# Designing a minibinder for chromophore lyase CpcS/CpeS

The target is the bacterial chromophore lyase CpcS/CpeS.

Target sequence: MFMDIQTFLESCIGQWFSQRSSYQFDTEKAESHKSELTVEWLNTDHSLLVSLCQEHRIDPNQAIGGQQVSWNSSVDYGQKKQTGSATMIIIPDSNTPKIGKIIQSFKSNPSSQGKYSLGEDEALNLTLEVGDFLMEERIWFASPNLRLRTSLMKGENGYSRTAFYSEIRRLPPQEVA

Starting binder sequence: RKYFSIDDLDEEDEEVLKEIARIWKAAYENPDEFVEDDEKTDKFKAKLVKILAKVGEKDWPKVFRRIERYVR

A model of the two together, with the target as the first chain:
Amino acid sequence: MFMDIQTFLESCIGQWFSQRSSYQFDTEKAESHKSELTVEWLNTDHSLLVSLCQEHRIDPNQAIGGQQVSWNSSVDYGQKKQTGSATMIIIPDSNTPKIGKIIQSFKSNPSSQGKYSLGEDEALNLTLEVGDFLMEERIWFASPNLRLRTSLMKGENGYSRTAFYSEIRRLPPQEVA
Amino acid sequence: RKYFSIDDLDEEDEEVLKEIARIWKAAYENPDEFVEDDEKTDKFKAKLVKILAKVGEKDWPKVFRRIERYVR
């Protein structure tokens, strides 16, 4: 195993074109959405990281940092009507850094604790309890510029929502060349 | 209640996986040009998410591994 959690998270940094297909079990409908994502790193002294750690009674010095994902989504390709952001703080286990805790926050309320596990297959697995649902996410790179994700929301009686994402890295425009 | 394994996928499901692989092959080769999907691509992606909806979560990595083998 040659990838560690920090290298994985560094590979996520940048701009991405994200395409989501999802299936909602209660309506029996599939949807698709497209978003442009910006993924940025948060250092451990960043005020948001410190604030979120304190809310969960976690020493911020136990975190390695965080990610802030911001996006814009369009229901119609010519119109950008939805924006948002989410923050994930990464707190590795002191002995086994391929596993650990996360704090996830979006739309400011409520933030939640979860867990991560970086497998030997170099996929990052996230688990988060949201109300009575368990959310599981799996993230991996099919190539350096193609990131894949699956998302599963489970209730007491099985799957509530399934989704997959294909995400293509955008090269930044050159400002000086 | 009862979820399929990767081995329970039928021929129509396998064709969906192969078509997703053809789409991803373009993204592997020319990521900058894989930006806008057409209506056909969206249909196959919707079918993939419905396949995942009937497959047990332990087999989801196997579904994607099979797609990736078709890319190669």

All structures and outcomes described here are computed predictions, plausible but untested by experiment.

## Helix 3 and the N-terminal loop

The starting design serves as the current lead. The first candidate changes L to E at position 52 and A to N at position 53, in helix 3. Binder L52 grazes target T150, Y159, T162 and F164, while binder A53 rests against target Y23 and F25. True or false: candidate and lead should bind about equally?

False; predicted binding is far worse. No reliable bound arrangement emerges. Polar groups may fit poorly against this largely aromatic surface, though neither substitution can be blamed individually.

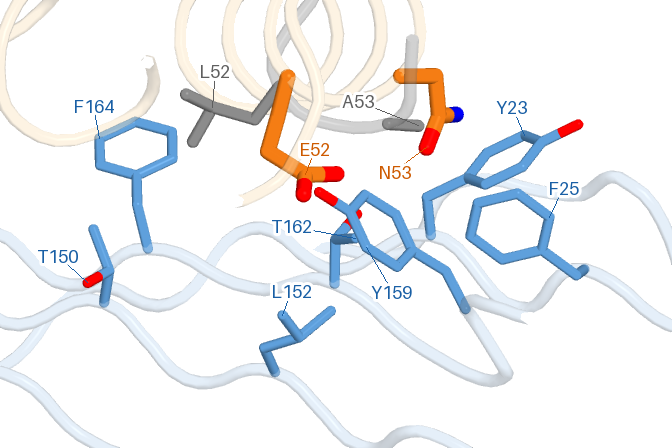
L to E at position 52 and A to N at position 53, overlaid on the lead's pose near target Y23, F25 and F164, with old side chains gray, new ones orange and target residues blue. Here and below, any dashes link polar atoms that lie close in one sampled model; the text follows the consensus of the predictions, so the two can differ.

Binder Y3, in a loop, lies against target Y159 and hydrogen-bonds to its backbone. Does Y to W at position 3 make binding tighter?

No, it is predicted to be less tight. Tryptophan still touches target Y159, but the hydrogen bond disappears, a plausible cause. Binder K45 also leaves target F164, and new contacts from binder E36 and D37 apparently fail to compensate.

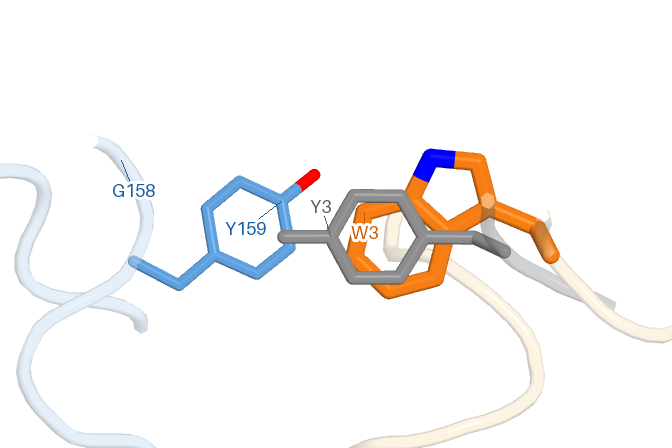
Y to W at position 3, beside target G158 and Y159.

Y to F at position 3 removes only the hydroxyl from the ring that meets target Y159. What consequence would you predict?

Probably weaker engagement. The ring contact survives, but the hydrogen bond goes, as does binder K45's contact with target F164. Both replacements suggest that tyrosine's hydroxyl matters in the starting design.

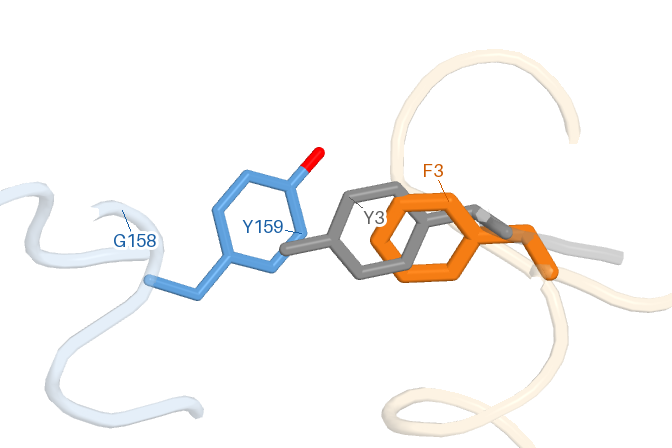
Y to F at position 3, beside target G158 and Y159.

## Helices 3 and 4 on the target's strands

Binder E68, in helix 4, only brushes target W140. If E to L at position 68 went into the binder, would the complex be more or less stable?

Far less stable, by prediction, with no dependable placement of the binder. The glutamate's marginal contact does not explain so large an effect.

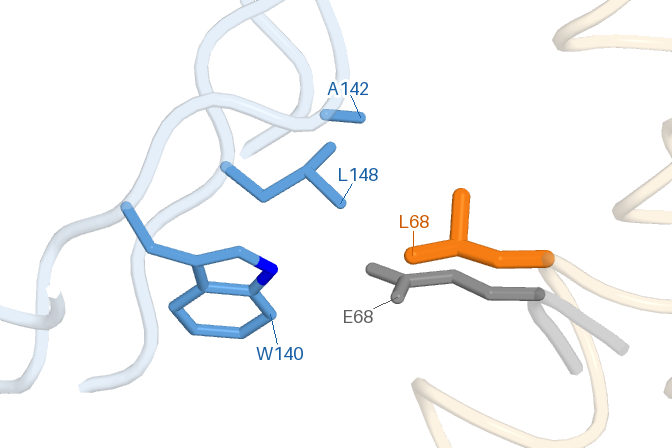
E to L at position 68, with target W140, A142 and L148.

The next candidate pairs A to E at position 46 with E to L at position 57. Binder A46 scarcely reaches target S21 and A30. Binder E57 touches target L152, forms a salt bridge with K154, sits near the like-charged E136 and hydrogen-bonds through its backbone to Y159. Would you expect the pair to help?

Yes, it should help, and this candidate becomes the current lead. Binder E46 meets target A30 and E31 and hydrogen-bonds to the side chain and backbone of S32, which binder D42 now also touches. Binder L57 gives up the salt bridge, keeps the backbone bond and lies against target E136 and L152. Added hydrogen bonds and relieved repulsion may both contribute, in unknown shares.

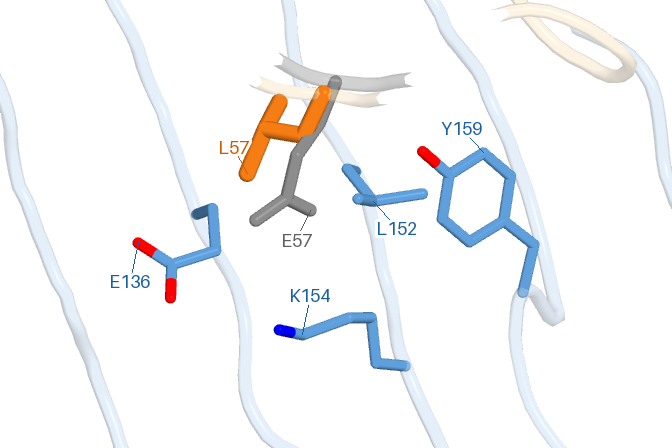
E to L at position 57, among target E136, L152, K154 and Y159.

Now take K to A at position 2 and E to I at position 36, both at binder loop sites without lasting target contact. Is it true that this candidate and the current lead should bind about equally?

No; the candidate is predicted to bind far worse. Binder A2 stays unengaged and I36 reaches target F17, while binder V49 and W60 lose their contacts with target T162. The binder may have shifted at the expense of its central contacts.

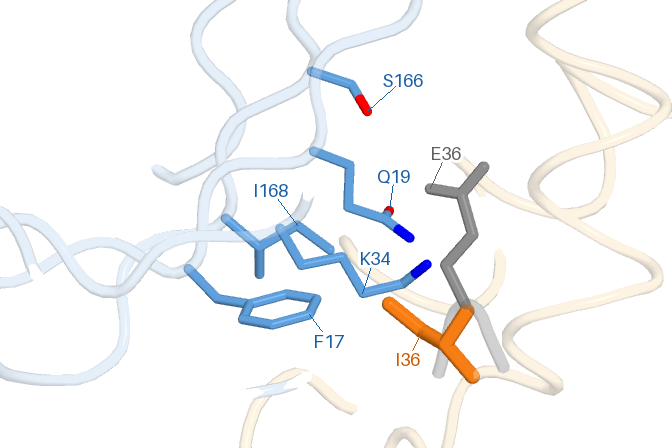
E to I at position 36, near target F17, Q19 and I168.

In helix 3, binder D42 touches target S32 and binder L48 leans on target F164. With D to N at position 42 and L to G at position 48, is binding tighter than the current lead's?

No, predicted binding is far looser, and no convincing complex forms. Glycine removes a hydrophobic side chain and tends to destabilize helices, although the lost charge at position 42 could also matter.

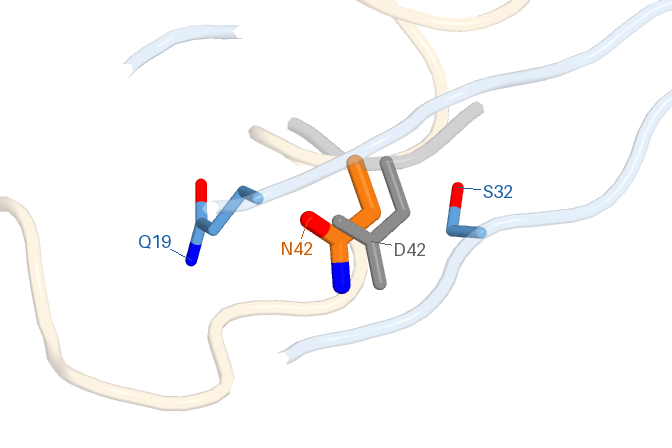
D to N at position 42, with target Q19 and S32.

Binder W60, in helix 4, spans target T150, S151, L152 and T162. How do you predict W to Y at position 60 affects engagement?

It probably weakens it. Tyrosine retains target T150 and hydrogen-bonds to T162, but no longer covers S151 or L152. Binder V49 and L57 also lose their backbone bonds to the target. The broader tryptophan ring seems to fill this site better.

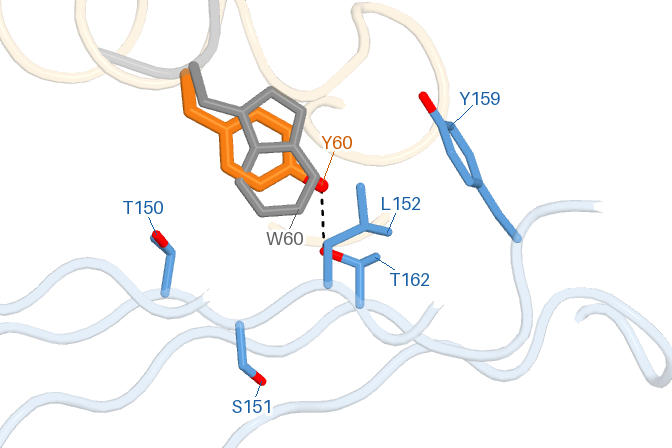
W to Y at position 60, facing target T150, S151, L152 and T162.

One turn along, binder F64 nestles against target W140, T150 and F164. Would F to M at position 64 make the complex more or less stable?

Much less stable in the prediction. Methionine reaches both target aromatics but misses T150. Elsewhere, hydrogen bonds to target Q19 appear while other contacts vanish, including binder V49's bond to target T162. A flexible chain is probably a poor stand-in for a flat, rigid ring here.

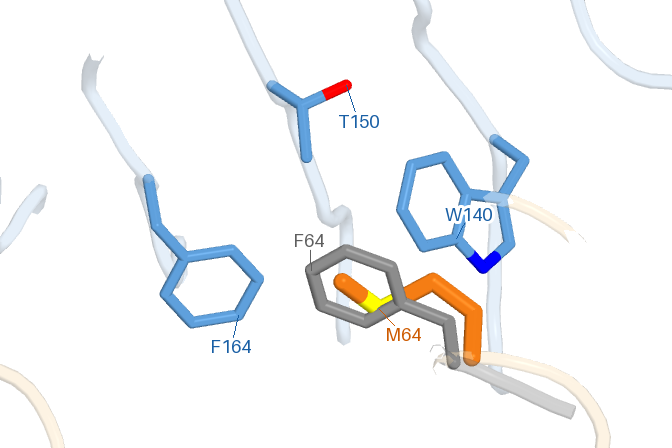
F to M at position 64, among target W140, T150 and F164.

## Around the edges of the interface

Binder E36 has no persistent partner, and binder A53 sits against target Y23 and F25. Would you expect E to D at position 36, together with A to E at position 53, to aid engagement?

No, they should hinder it severely. The binder finds no trustworthy position on the target. A larger, charged residue may be unwelcome against those rings, though position 53 is never changed alone.

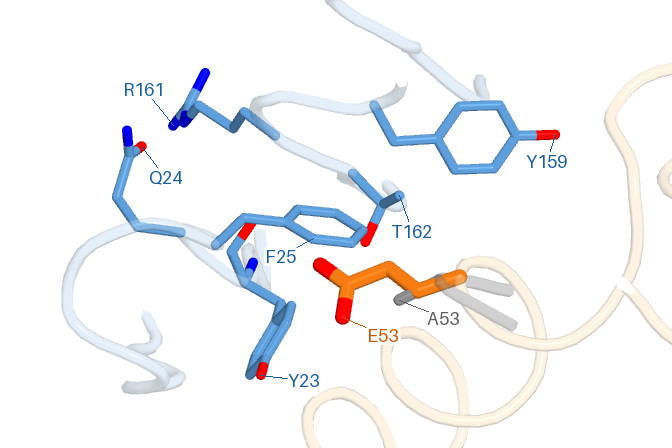
A to E at position 53, overlaid on the lead's pose near target Y23, F25 and R161.

Binder L57 contacts target E136 and L152, with a backbone bond to Y159. True or false: L to F at position 57 leaves binding about equal?

True, predicted binding is about the same, and the current lead keeps leucine. Phenylalanine makes the same contacts, suggesting that extra bulk is tolerated but adds little.

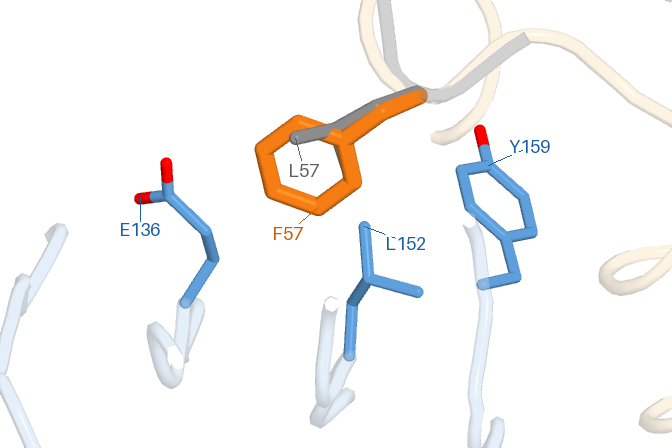
L to F at position 57, beside target E136, L152 and Y159.

Binder T41, in helix 3, makes no lasting target contact. Does a candidate with T to N at position 41 bind more tightly than the current lead?

Yes, it is predicted to bind more tightly, and it becomes the current lead. Asparagine has no steady partner either, but binder D42 gains a hydrogen bond to target Q19, and binder K45 settles against that same residue. The benefit seems indirect, perhaps through a small adjustment of the helix.

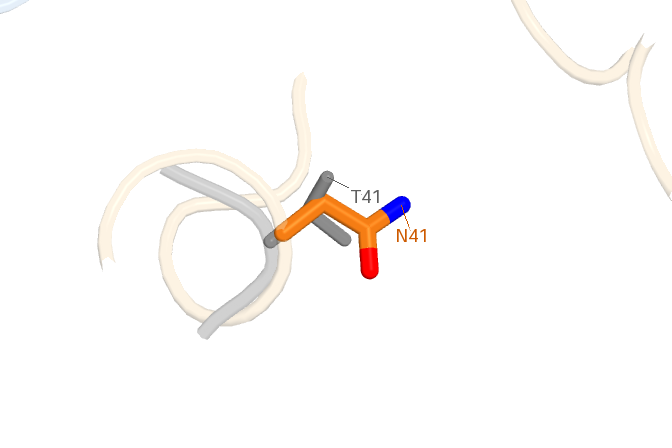
T to N at position 41, with no target residue close enough to draw.

## The binder's aromatic contacts

Binder V35, in helix 2, touches target R170, while binder W60 covers target T150 through L152 and T162. What would you predict for V to I at position 35 plus W to Y at position 60?

Probably weaker engagement. Isoleucine contacts target F17 instead, and tyrosine again trades broad coverage for a hydrogen bond to target T162. Binder D42 and V49 lose hydrogen bonds too. Tyrosine's earlier result could account for this, leaving isoleucine's effect unclear.

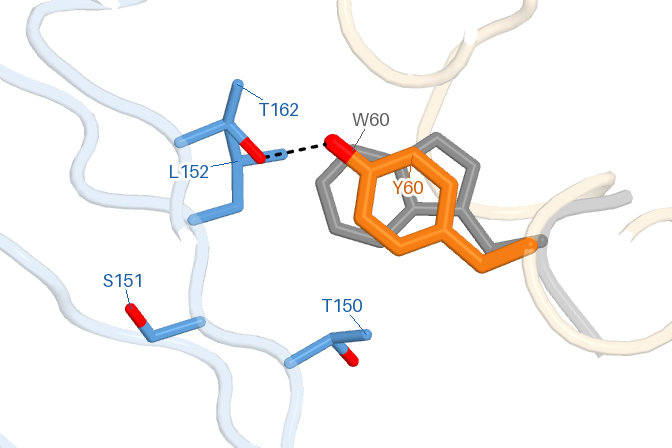
W to Y at position 60, with target T150, S151, L152 and T162.

Binder W60 and F64 share target T150, with the former also reaching L152 and the latter W140 and F164. With both W to Y at position 60 and F to M at position 64, would the complex gain or lose stability?

It is expected to lose a great deal. Each replacement covers less of the target, as it does alone, and binder Y28 leaves target A142 and L146. A new hydrogen bond from binder E68 to target W140 seems insufficient to replace that packing.

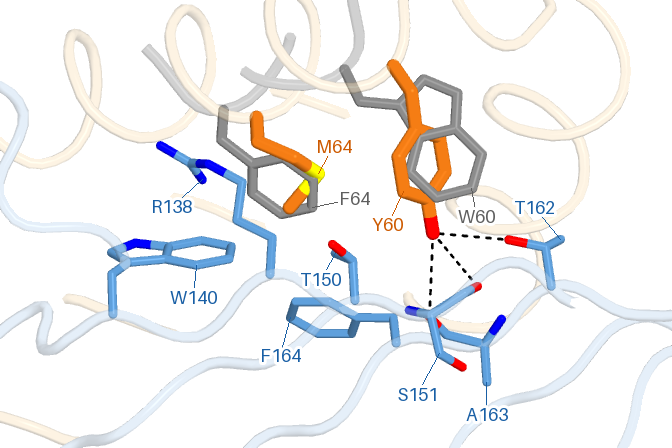
W to Y at position 60 and F to M at position 64, near target W140, T150, T162 and F164.

In the current lead, binder Y3 rests on target Y159 and binder K50 on target Y23. Would you expect Y to K at position 3 and K to G at position 50 to help?

No, they should greatly hinder engagement, and the bound arrangement becomes uncertain. Losing the ring, losing lysine's long side chain and placing glycine in a helix could each contribute.

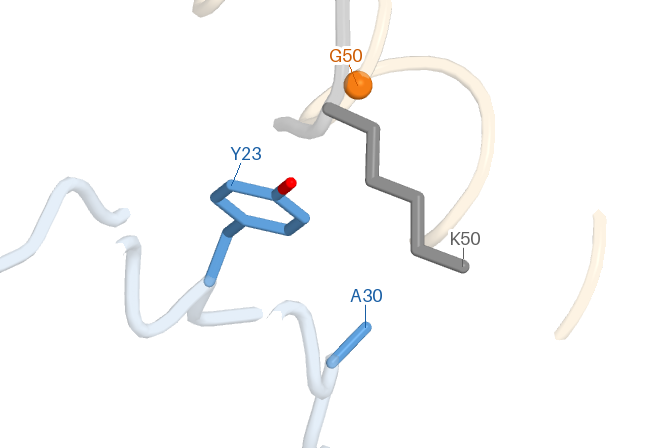
K to G at position 50, near target Y23 and A30.

## Side chains along helices 3 and 4

Binder K45 hydrogen-bonds to target Q19 and S166, and binder E46 to target S32. A candidate carries K to E at position 45 and E to N at position 46. True or false: it should bind about as well as the current lead?

False; modelled binding is far worse. Binder E45 bonds to target S166 and touches F164 but loses Q19. Binder N46 bonds to target S21, abandoning A30, E31 and S32. This polar network apparently depends on particular lengths and charges.

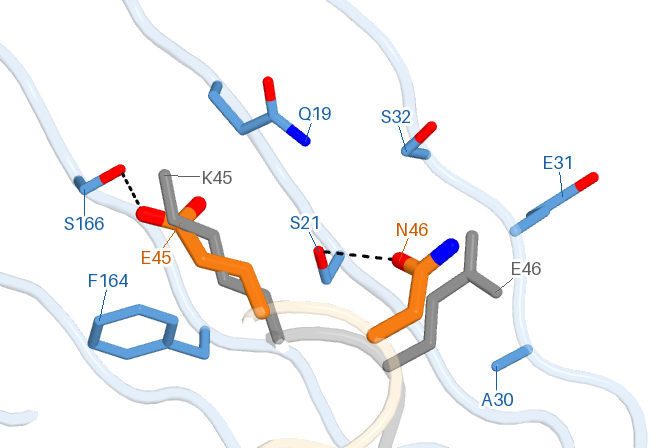
K to E at position 45 and E to N at position 46, with target Q19, S21, S32 and S166.

Binder L57 lies against target E136 and L152, and binder E68 skims target W140. Do L to I at position 57 and E to D at position 68 tighten binding?

No, they are predicted to loosen it. Isoleucine keeps leucine's contacts, aspartate has no steady partner, and binder K45 loses its packing against target Q19. Both new residues favor helices less than the old ones, a possible cause, but the contacts do not single out either.

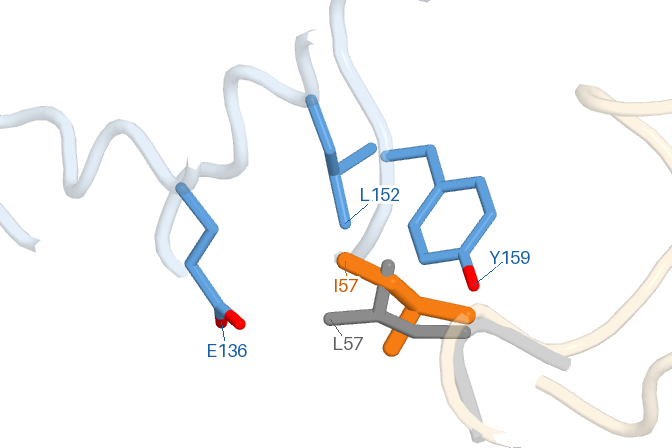
L to I at position 57, beside target E136, L152 and Y159.

K to L at position 45 replaces the binder lysine bonded to target Q19 and S166 with a hydrophobic residue. What is your prediction for engagement?

Probably much weaker engagement. Leucine touches target Q19 and F164, but its side chain cannot hydrogen-bond. Binder V49 also loses target T162 and F164, while binder E36 gains a salt bridge to target R170. Lysine's long reach and polar tip likely help seat helix 3.

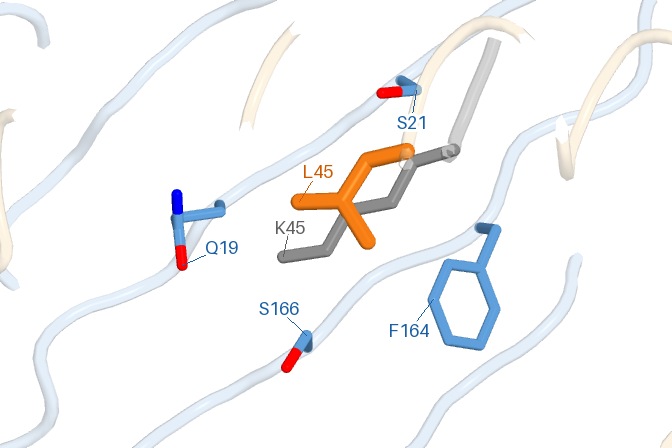
K to L at position 45, among target Q19, S21, F164 and S166.

## The whole interface

The best design carries T to N at position 41, A to E at position 46 and E to L at position 57. It is predicted to bind far better than the start, with a confidently modelled interface.

Final binder sequence: RKYFSIDDLDEEDEEVLKEIARIWKAAYENPDEFVEDDEKNDKFKEKLVKILAKVGLKDWPKVFRRIERYVR

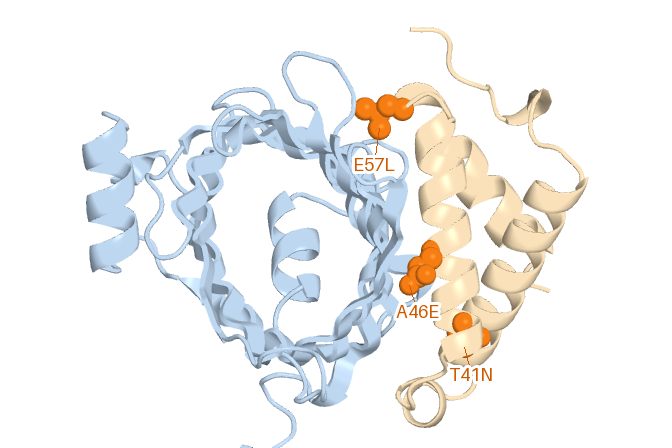
The final complex, with the target pale blue, the binder pale orange and side chains that differ from the start as orange spheres.

The predictions favor broad aromatics on binder helix 4: tryptophan at 60 over target T150 and L152, and phenylalanine at 64 against target W140 and F164. Position 57, beside target E136, accepts leucine or phenylalanine about equally. On helix 3, binder L48, V49 and the small A53 cover the surface around target Y23, F25 and F164. Binder W24, Y28 and F34 add further packing, though they and V49 are never varied.

Around that core, the favored design has lysine at 45 for target Q19 and S166, glutamate at 46 for target S32, tyrosine at 3 for target Y159, and asparagine at 41 as apparent indirect support. The predictions argue against shrinking the helix 4 aromatics or placing leucine at 45 or 68. Less certainly, because the evidence comes from paired substitutions, they also disfavor glycine in helix 3 and polar side chains at 52 and 53.